The target is an HTH iclR-type domain-containing protein from Halobacteria.

Target sequence: MATGMTIDETESMVELLDWFAEQPCSCATVGHIADATGWSRETVRGNLKQLMAGGYAERRYKPTGEYRLIEDPRDD

Starting antibody Fv, numbered sequentially along each chain: VH: EVKLVESGGGLVQPGGSLKLSCATSGFTINEFGMYWVRQNSEKRLEWVAFISSKRGLTFYADIVKGRFTISRDNAKNTLYLQMSRLKSEDTAMYYCTRWNKRIKSRRDPYEYFDDWGQGTLVTVSA VL: DIQMTQTTSSLSASLGDRVTISCRASQDVSNDVNWYQQKPDGTVKLLIFYASRLHSGVPSRFSGSGSGTDYSLTISNLEQEDIATYFCQQSYSSPITFGGGTKLEIL

Folding the sequences together gives this model.
Amino acid sequence: MATGMTIDETESMVELLDWFAEQPCSCATVGHIADATGWSRETVRGNLKQLMAGGYAERRYKPTGEYRLIEDPRDD
Amino acid sequence: EVKLVESGGGLVQPGGSLKLSCATSGFTINEFGMYWVRQNSEKRLEWVAFISSKRGLTFYADIVKGRFTISRDNAKNTLYLQMSRLKSEDTAMYYCTRWNKRIKSRRDPYEYFDDWGQGTLVTVSA
Amino acid sequence: DIQMTQTTSSLSASLGDRVTISCRASQDVSNDVNWYQQKPDGTVKLLIFYASRLHSGVPSRFSGSGSGTDYSLTISNLEQEDIATYFCQQSYSSPITFGGGTKLEIL
Repeated sequence: MATGMTIDETESMVELLDWFAEQPCSCATVGHIADATGWSRETVRGNLKQLMAGGYAERRYKPTGEYRLIEDPRDD
Repeated sequence: EVKLVESGGGLVQPGGSLKLSCATSGFTINEFGMYWVRQNSEKRLEWVAFISSKRGLTFYADIVKGRFTISRDNAKNTLYLQMSRLKSEDTAMYYCTRWNKRIKSRRDPYEYFDDWGQGTLVTVSA
Repeated sequence: DIQMTQTTSSLSASLGDRVTISCRASQDVSNDVNWYQQKPDGTVKLLIFYASRLHSGVPSRFSGSGSGTDYSLTISNLEQEDIATYFCQQSYSSPITFGGGTKLEIL
């Protein structure tokens, strides 16, 4: 039996989380993340969807499509 | 005790250059994001430049991009702002500040300037 | 960019008064609003973070409130040392931005 909901720490997920830690604030668009990390927009969206399902990120209700990282799930 | 001390401000002619320093103590400079924030004569505050904690990635306000360079010397615990092609609009008090970025439990993310220097005045005048 | 507006640029009050300083964001900033005090000598310190959290060492007569686009800083029992300019600042979206400041004077 699984111990609970966790994220997949794939290379692309680790890179996305590390990139958020380096930003002037904890927010970004899919395009900014894709451009900065080199991963496809589809991969970035999938990683963000996983983070949102766990409550670690949220989509802003604004028309910009910006995401906010709420918690880095790797941190103790 | 966290301390930030800016220096290097002064009077400079338009088109000139100036390098600001921010000596820090009480923390390890590359464990925090660091900003330069300026306040003009109308007392408006605006960010100028940011350098990230681990990787040292740099970011700039559009109005200074290409003219200003933020950097740090981790061994000296010192932040720098190299300013070039200065304009009268760059006249301001320049603060170095520590950006506290803590992503803790899902309901309490917070990011803020937790410590500020005293500022160093840059005046760009013919 | 998110604009932070403090429509009152200056206000006067008496010792012992309660004052409220308002700050409006151009869009919802989900409580990612901080408040800073700038003394007349230019020194700046954090008062309130995340809309309502009191920073360490700040007197409890300072409090913050608000949600969505509307935020405020309240100072109770005004003291002489509260003469300062107060700035709100959002950290919700890049770039971070400040309000224009509200200067508080004691009559």

All structures and binding outcomes described here are computed predictions, and none comes from an assay.

The first trial examines light D28L/V29Y, at two CDR-L1 positions that make no lasting contact with the target. Binding is predicted to be diminished by the pair. The variant cannot be placed on the target with confidence, so contacts do not explain the loss, although a disturbed loop shape is possible. The starting design remains the parent sequence, the best design so far and the basis for the next trial.

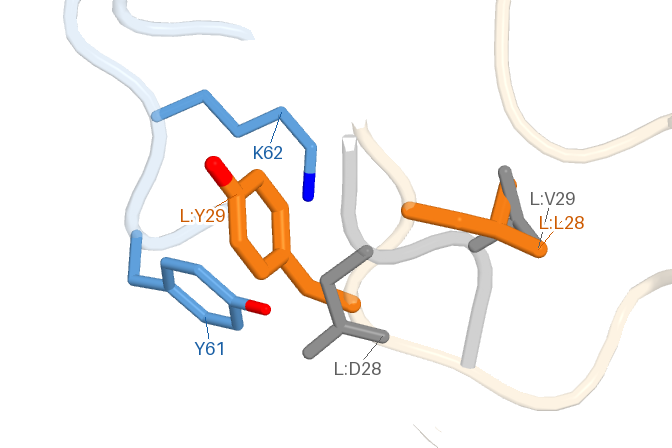
Light D28L/V29Y is overlaid on the earlier pose near target Tyr61 and Lys62, with old side chains in gray, new ones in orange and target residues in blue. Only one of the repeated predictions is pictured each time, with dashes for its possible hydrogen bonds; the description keeps to bonds found in a majority of the models.

Heavy K54R/F59P alters CDR-H2, where the Lys54 backbone hydrogen-bonds to target Glu22 and heavy Phe59 rests against target Gln23 and Pro24. The double substitution reduces predicted affinity for the target and is dropped. No reliable pose emerges. Proline removes an aromatic surface and may distort the strand, but its effect cannot be separated from that of K54R.

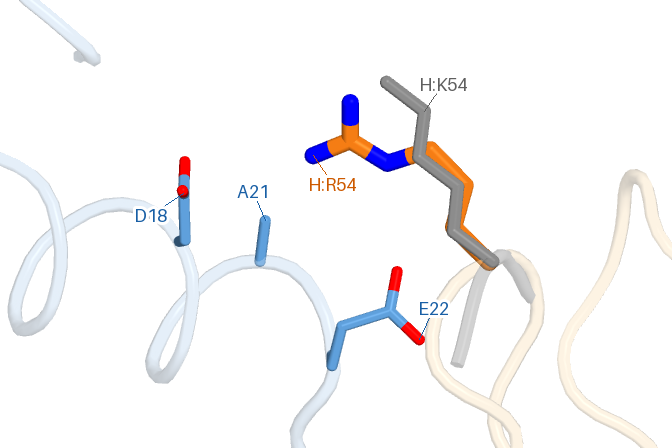
Heavy K54R is shown with target Asp18, Ala21 and Glu22.

The next trial joins heavy R106P to light S93I/S94L. Heavy Arg106 forms a salt bridge with target Glu71, light Ser93 hydrogen-bonds to target Glu66, and light Ser94 only grazes the surface. The combination is predicted to improve binding greatly and becomes the parent sequence. In a shifted pose, heavy Pro106 lies against target Ile70, and light Ile93 contacts target Cys27, Ala28, His32 and Glu66. Light Leu94 covers target Trp19, Pro24 and Cys25, while its backbone hydrogen-bonds to target His32. Burial of nonpolar surface likely contributes, though no single mutation can be credited.

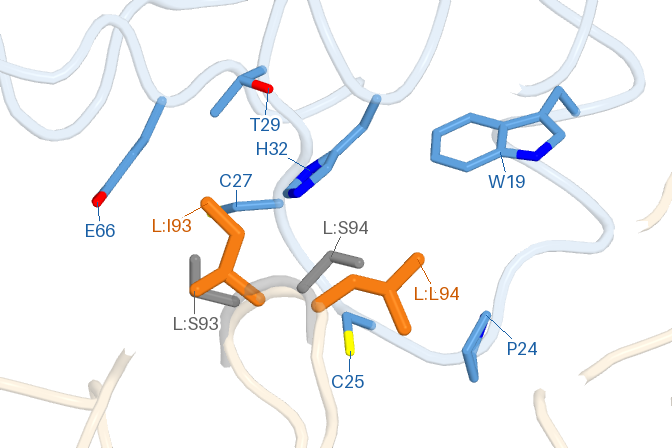
Light S93I/S94L is shown with target Trp19, Pro24, Cys27, His32 and Glu66, with the earlier binder overlaid on the new pose.

Here heavy S52H/K101P is examined with light Y92D. Heavy Ser52 hydrogen-bonds to target Glu22, and heavy Lys101 to the backbone of target Phe20 and Gln23. Light Tyr92 pairs its backbone with target Ser26 and Cys27 and also engages target Glu66. Modelled binding is sharply diminished, and the parent sequence stands. The variant has no dependable pose, plausibly because three hydrogen-bonding side chains are replaced at once and an aspartate is placed near acidic target Glu66.

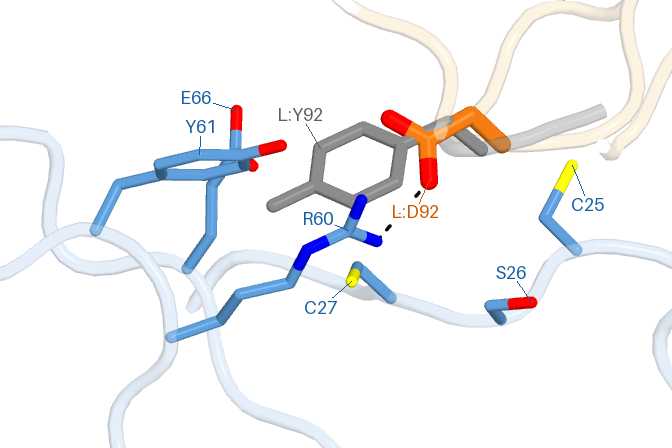
Light Y92D is shown with target Ser26, Cys27, Arg60 and Glu66.

Heavy S53T/T58I is combined with light L94F. The heavy Ser53 backbone hydrogen-bonds to target Glu22, heavy Thr58 brushes target Ala36, and light Leu94 sits against target Trp19, Pro24 and Cys25. These substitutions greatly reduce predicted affinity and are discarded. The complex cannot be modelled with confidence. Phenylalanine may be too bulky for the leucine's site, although the heavy mutations could also be responsible.

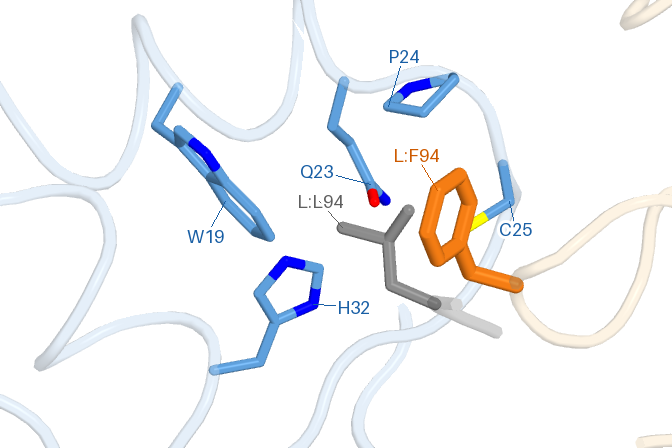
Light L94F is shown with target Trp19, Pro24, Cys25 and His32.

Heavy L57I and light I93V change a leucine that contacts target Trp19 and an isoleucine that contacts target Cys27, Ala28, His32 and Glu66. The pair is expected to impair binding severely and is not kept. Heavy Ile57 holds no stable contact, light Val93 only skims the target, and heavy Arg55 loses a salt bridge to target Asp18. Both mutations preserve hydrophobicity, which suggests that length and branching matter at one or both sites.

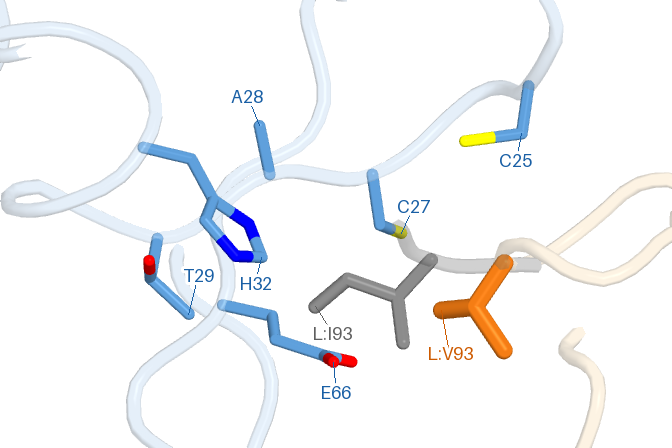
Light I93V is shown with target Cys27, Ala28, His32 and Glu66.

Here heavy T58K is examined with light D32E/I93S. Heavy Thr58 lies marginally against target Ala36, light Asp32 hydrogen-bonds to target Ser26, and light Ile93 occupies the patch around target Cys27. Predicted binding is strongly diminished, leaving the parent sequence in place. Light Glu32 keeps the hydrogen bond and adds salt bridges to target Arg60 and Arg68, but light Ser93 scarcely reaches target Cys25 and heavy Lys58 finds no steady partner. The new charge pairs apparently cannot make up for the lost packing.

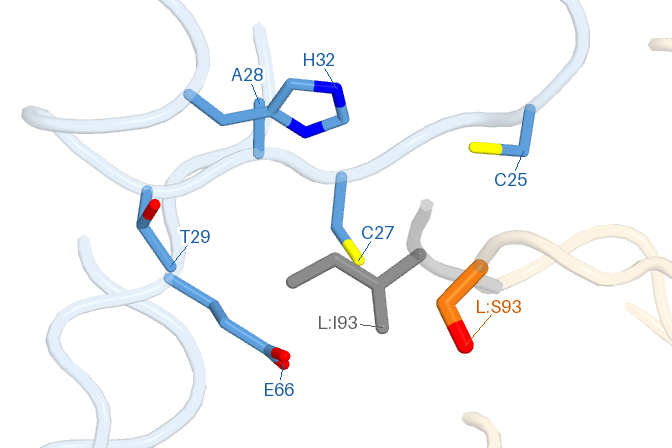
Light I93S is shown with target Cys25, Cys27, His32 and Glu66.

Light D32E/I93T again replaces the aspartate bonded to target Ser26 and the isoleucine beside target Cys27 and His32. The substitutions reduce computed affinity and are set aside. The pose shifts, with light Glu32 engaging target Ser26 and Arg68 and light Thr93 making only glancing contacts. Threonine is branched like isoleucine but shorter and more polar, so it likely leaves the patch underfilled, as valine and serine appear to.

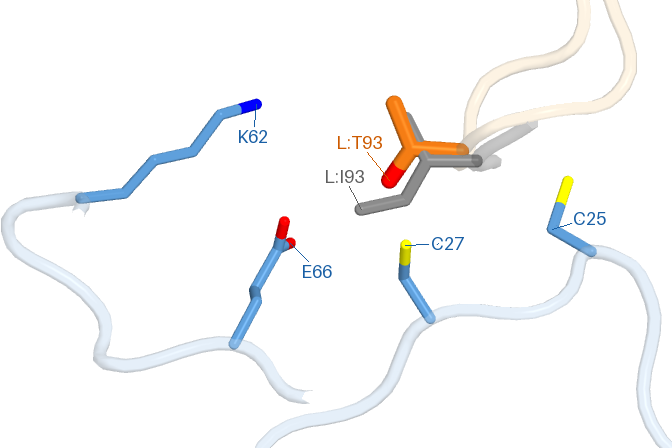
Light I93T is shown with target Cys25, Cys27, Lys62 and Glu66, with the earlier binder overlaid on the new pose.

Heavy S53D/N100F replaces a serine whose backbone bonds to target Glu22 and an asparagine with no persistent target contact. The pair is predicted to improve binding and is carried forward. The contacts do not explain the gain: heavy Asp53 sits near the like charge of target Glu22, heavy Phe100 has no steady partner, and some contacts elsewhere disappear. An indirect effect on loop conformation is possible.

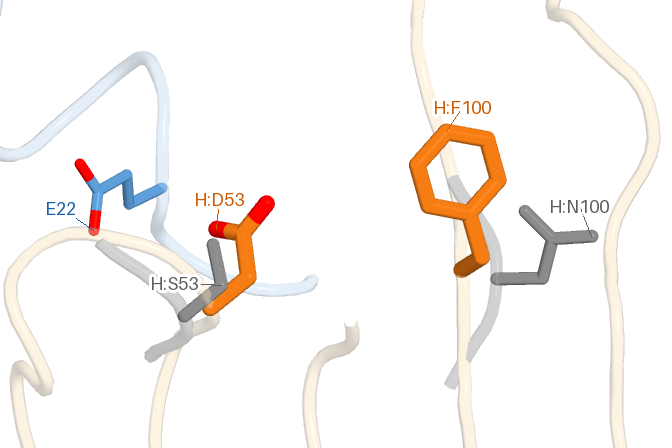
Heavy S53D/N100F is shown with target Glu22, with the earlier binder overlaid on the new pose.

Here heavy K104N/E111A, in CDR-H3, is examined. In the parent sequence, heavy Lys104 just reaches target Ile70 and heavy Glu111 has no stable contact. Binding is predicted to be enhanced, and both mutations are retained. Heavy Asn104 hydrogen-bonds to the backbone of target Phe20 and rests on target Leu69, while heavy Ala111 grazes target Pro24. Heavy Tyr35 and Trp99 also gain contacts with that proline. The smaller, neutral side chains may let the loop settle more closely, though their contributions are not separated.

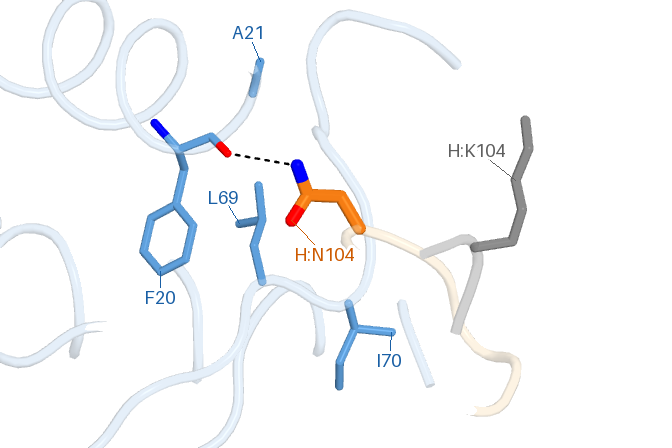
Heavy K104N is shown with target Phe20, Ala21, Leu69 and Ile70, with the earlier binder overlaid on the new pose.

Heavy Y35Q is paired with light R53K. Heavy Tyr35 packs against target Pro24, whereas light Arg53 makes no consistent contact. The substitutions reduce predicted affinity, so the parent sequence is unchanged. Heavy Gln35 hardly meets the proline, light Lys53 remains unengaged, and heavy Ile103 loses its packing against target Cys25 and Ser26. Aromatic rings stack well on proline, making the missing tyrosine the likelier cause.

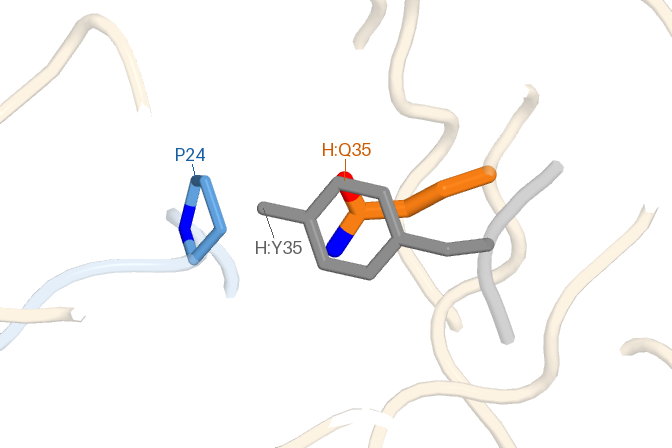
Heavy Y35Q is shown with target Pro24.

Heavy Y110W and light D32E both lie near target Ser26, which the tyrosine brushes and the aspartate hydrogen-bonds. Together they are expected to make little or no difference to binding, and neither is adopted. Heavy Trp110 forms no lasting contact, while light Glu32 preserves the hydrogen bond, suggesting that either acid can serve here.

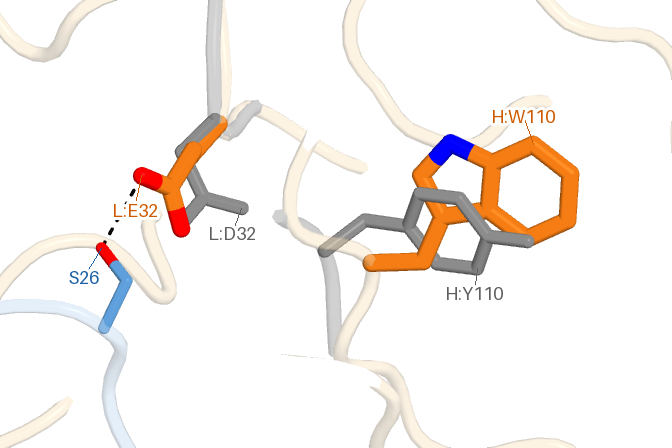
Light D32E and heavy Y110W are shown with target Ser26.

Here heavy F100L/Y110W is examined with light D32E, so the same neighbours of target Ser26 change along with heavy Phe100, which has no steady contact. Modelled binding is essentially unaffected, and the parent sequence stays. Neither new heavy residue engages the target. Light Glu32 adds a salt bridge to target Arg60, perhaps offset by light Leu94 losing its packing against target Trp19 and His32. Heavy position 100 does not seem to require an aromatic ring.

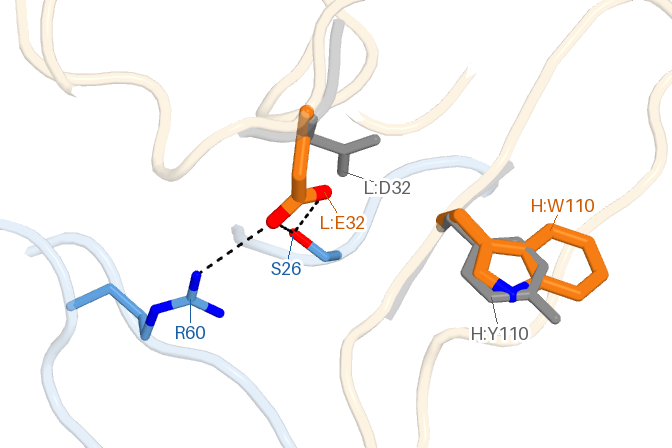
Light D32E and heavy Y110W are shown with target Ser26 and Arg60.

Heavy Y35Q/K101V replaces the tyrosine on target Pro24 and the lysine that hydrogen-bonds to the backbone of target Ala21 and Gln23. The double substitution greatly reduces predicted affinity and is rejected. Neither new residue holds a contact, and heavy Ile103 and Asn104 lose interactions too. Valine's side chain cannot donate hydrogen bonds, which may explain why the loss exceeds that of the earlier trial containing Y35Q.

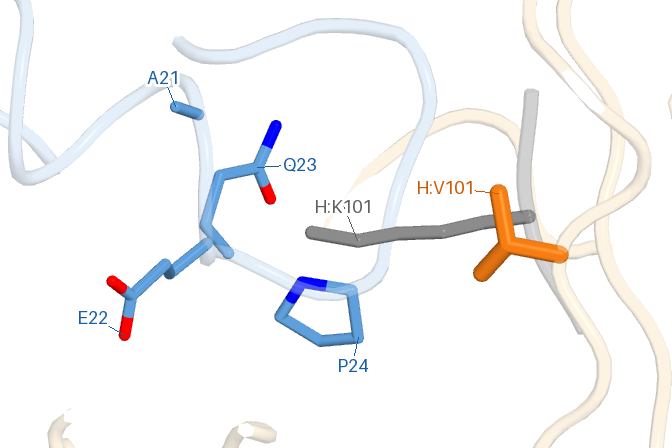
Heavy K101V is shown with target Ala21, Glu22, Gln23 and Pro24.

Heavy G56R/F59I/S105D spans two loops. Heavy Gly56 skims target Glu22, heavy Phe59 covers target Trp19, Gln23 and Pro24, and the heavy Ser105 backbone bonds to target Arg68 and Ile70. The set is predicted to impair binding and is not carried forward. Heavy Arg56 forms salt bridges with target Asp18 and Glu22, but heavy Ile59 retains only target Pro24 and heavy Asp105 disengages. The lost packing and backbone bonds seem to outweigh the added charge pairs.

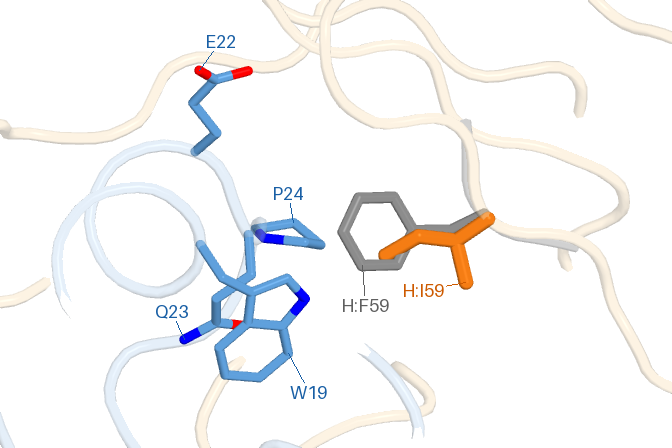
Heavy F59I is shown with target Trp19, Glu22, Gln23 and Pro24.

The best design overall carries heavy S53D/N100F/K104N/R106P/E111A and light S93I/S94L. It is predicted to bind far better than the starting design, and its interface is modelled with confidence.

Final sequence: VH: EVKLVESGGGLVQPGGSLKLSCATSGFTINEFGMYWVRQNSEKRLEWVAFISDKRGLTFYADIVKGRFTISRDNAKNTLYLQMSRLKSEDTAMYYCTRWFKRINSPRDPYAYFDDWGQGTLVTVSA VL: DIQMTQTTSSLSASLGDRVTISCRASQDVSNDVNWYQQKPDGTVKLLIFYASRLHSGVPSRFSGSGSGTDYSLTISNLEQEDIATYFCQQSYILPITFGGGTKLEIL

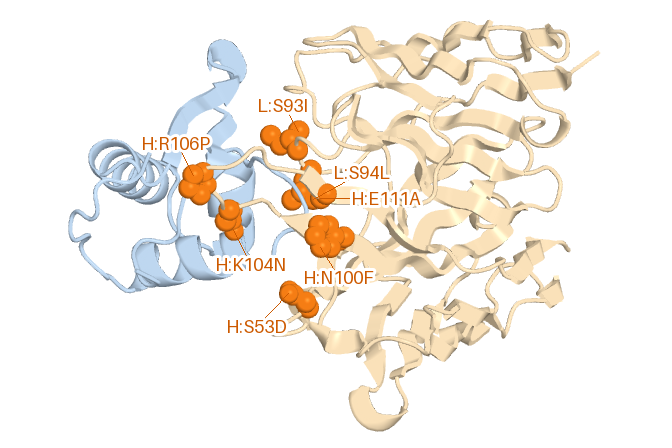
The whole final complex is shown with the target in pale blue, the binder in pale orange and side chains that differ from the start as orange spheres.

The predictions favor a binder that packs closely around target Trp19 through Cys27 and hydrogen-bonds to the exposed backbone there. In the light chain, this means isoleucine at 93 against target Cys27, Ala28 and His32, leucine at 94 against target Trp19 and Pro24, and Tyr92 alongside target Ser26, Cys27 and Glu66. Either acid at light 32 can bond to target Ser26. In the heavy chain, aromatic residues at 35, 50, 59 and 99 surround target Pro24, Ser52 and Arg55 engage target Glu22, and Lys101 and Asn104 donate hydrogen bonds to the target backbone. Heavy Ser105 and Pro106 extend the interface to target Ile70.

Because the mutations come in groups, preferences at single positions remain inferences. The predictions argue against shortening light Ile93, enlarging light Leu94, removing the rings at heavy 35 and 59 or light 92, and giving up the hydrogen-bond donor at heavy 101. They also disfavor trading close packing for additional salt bridges.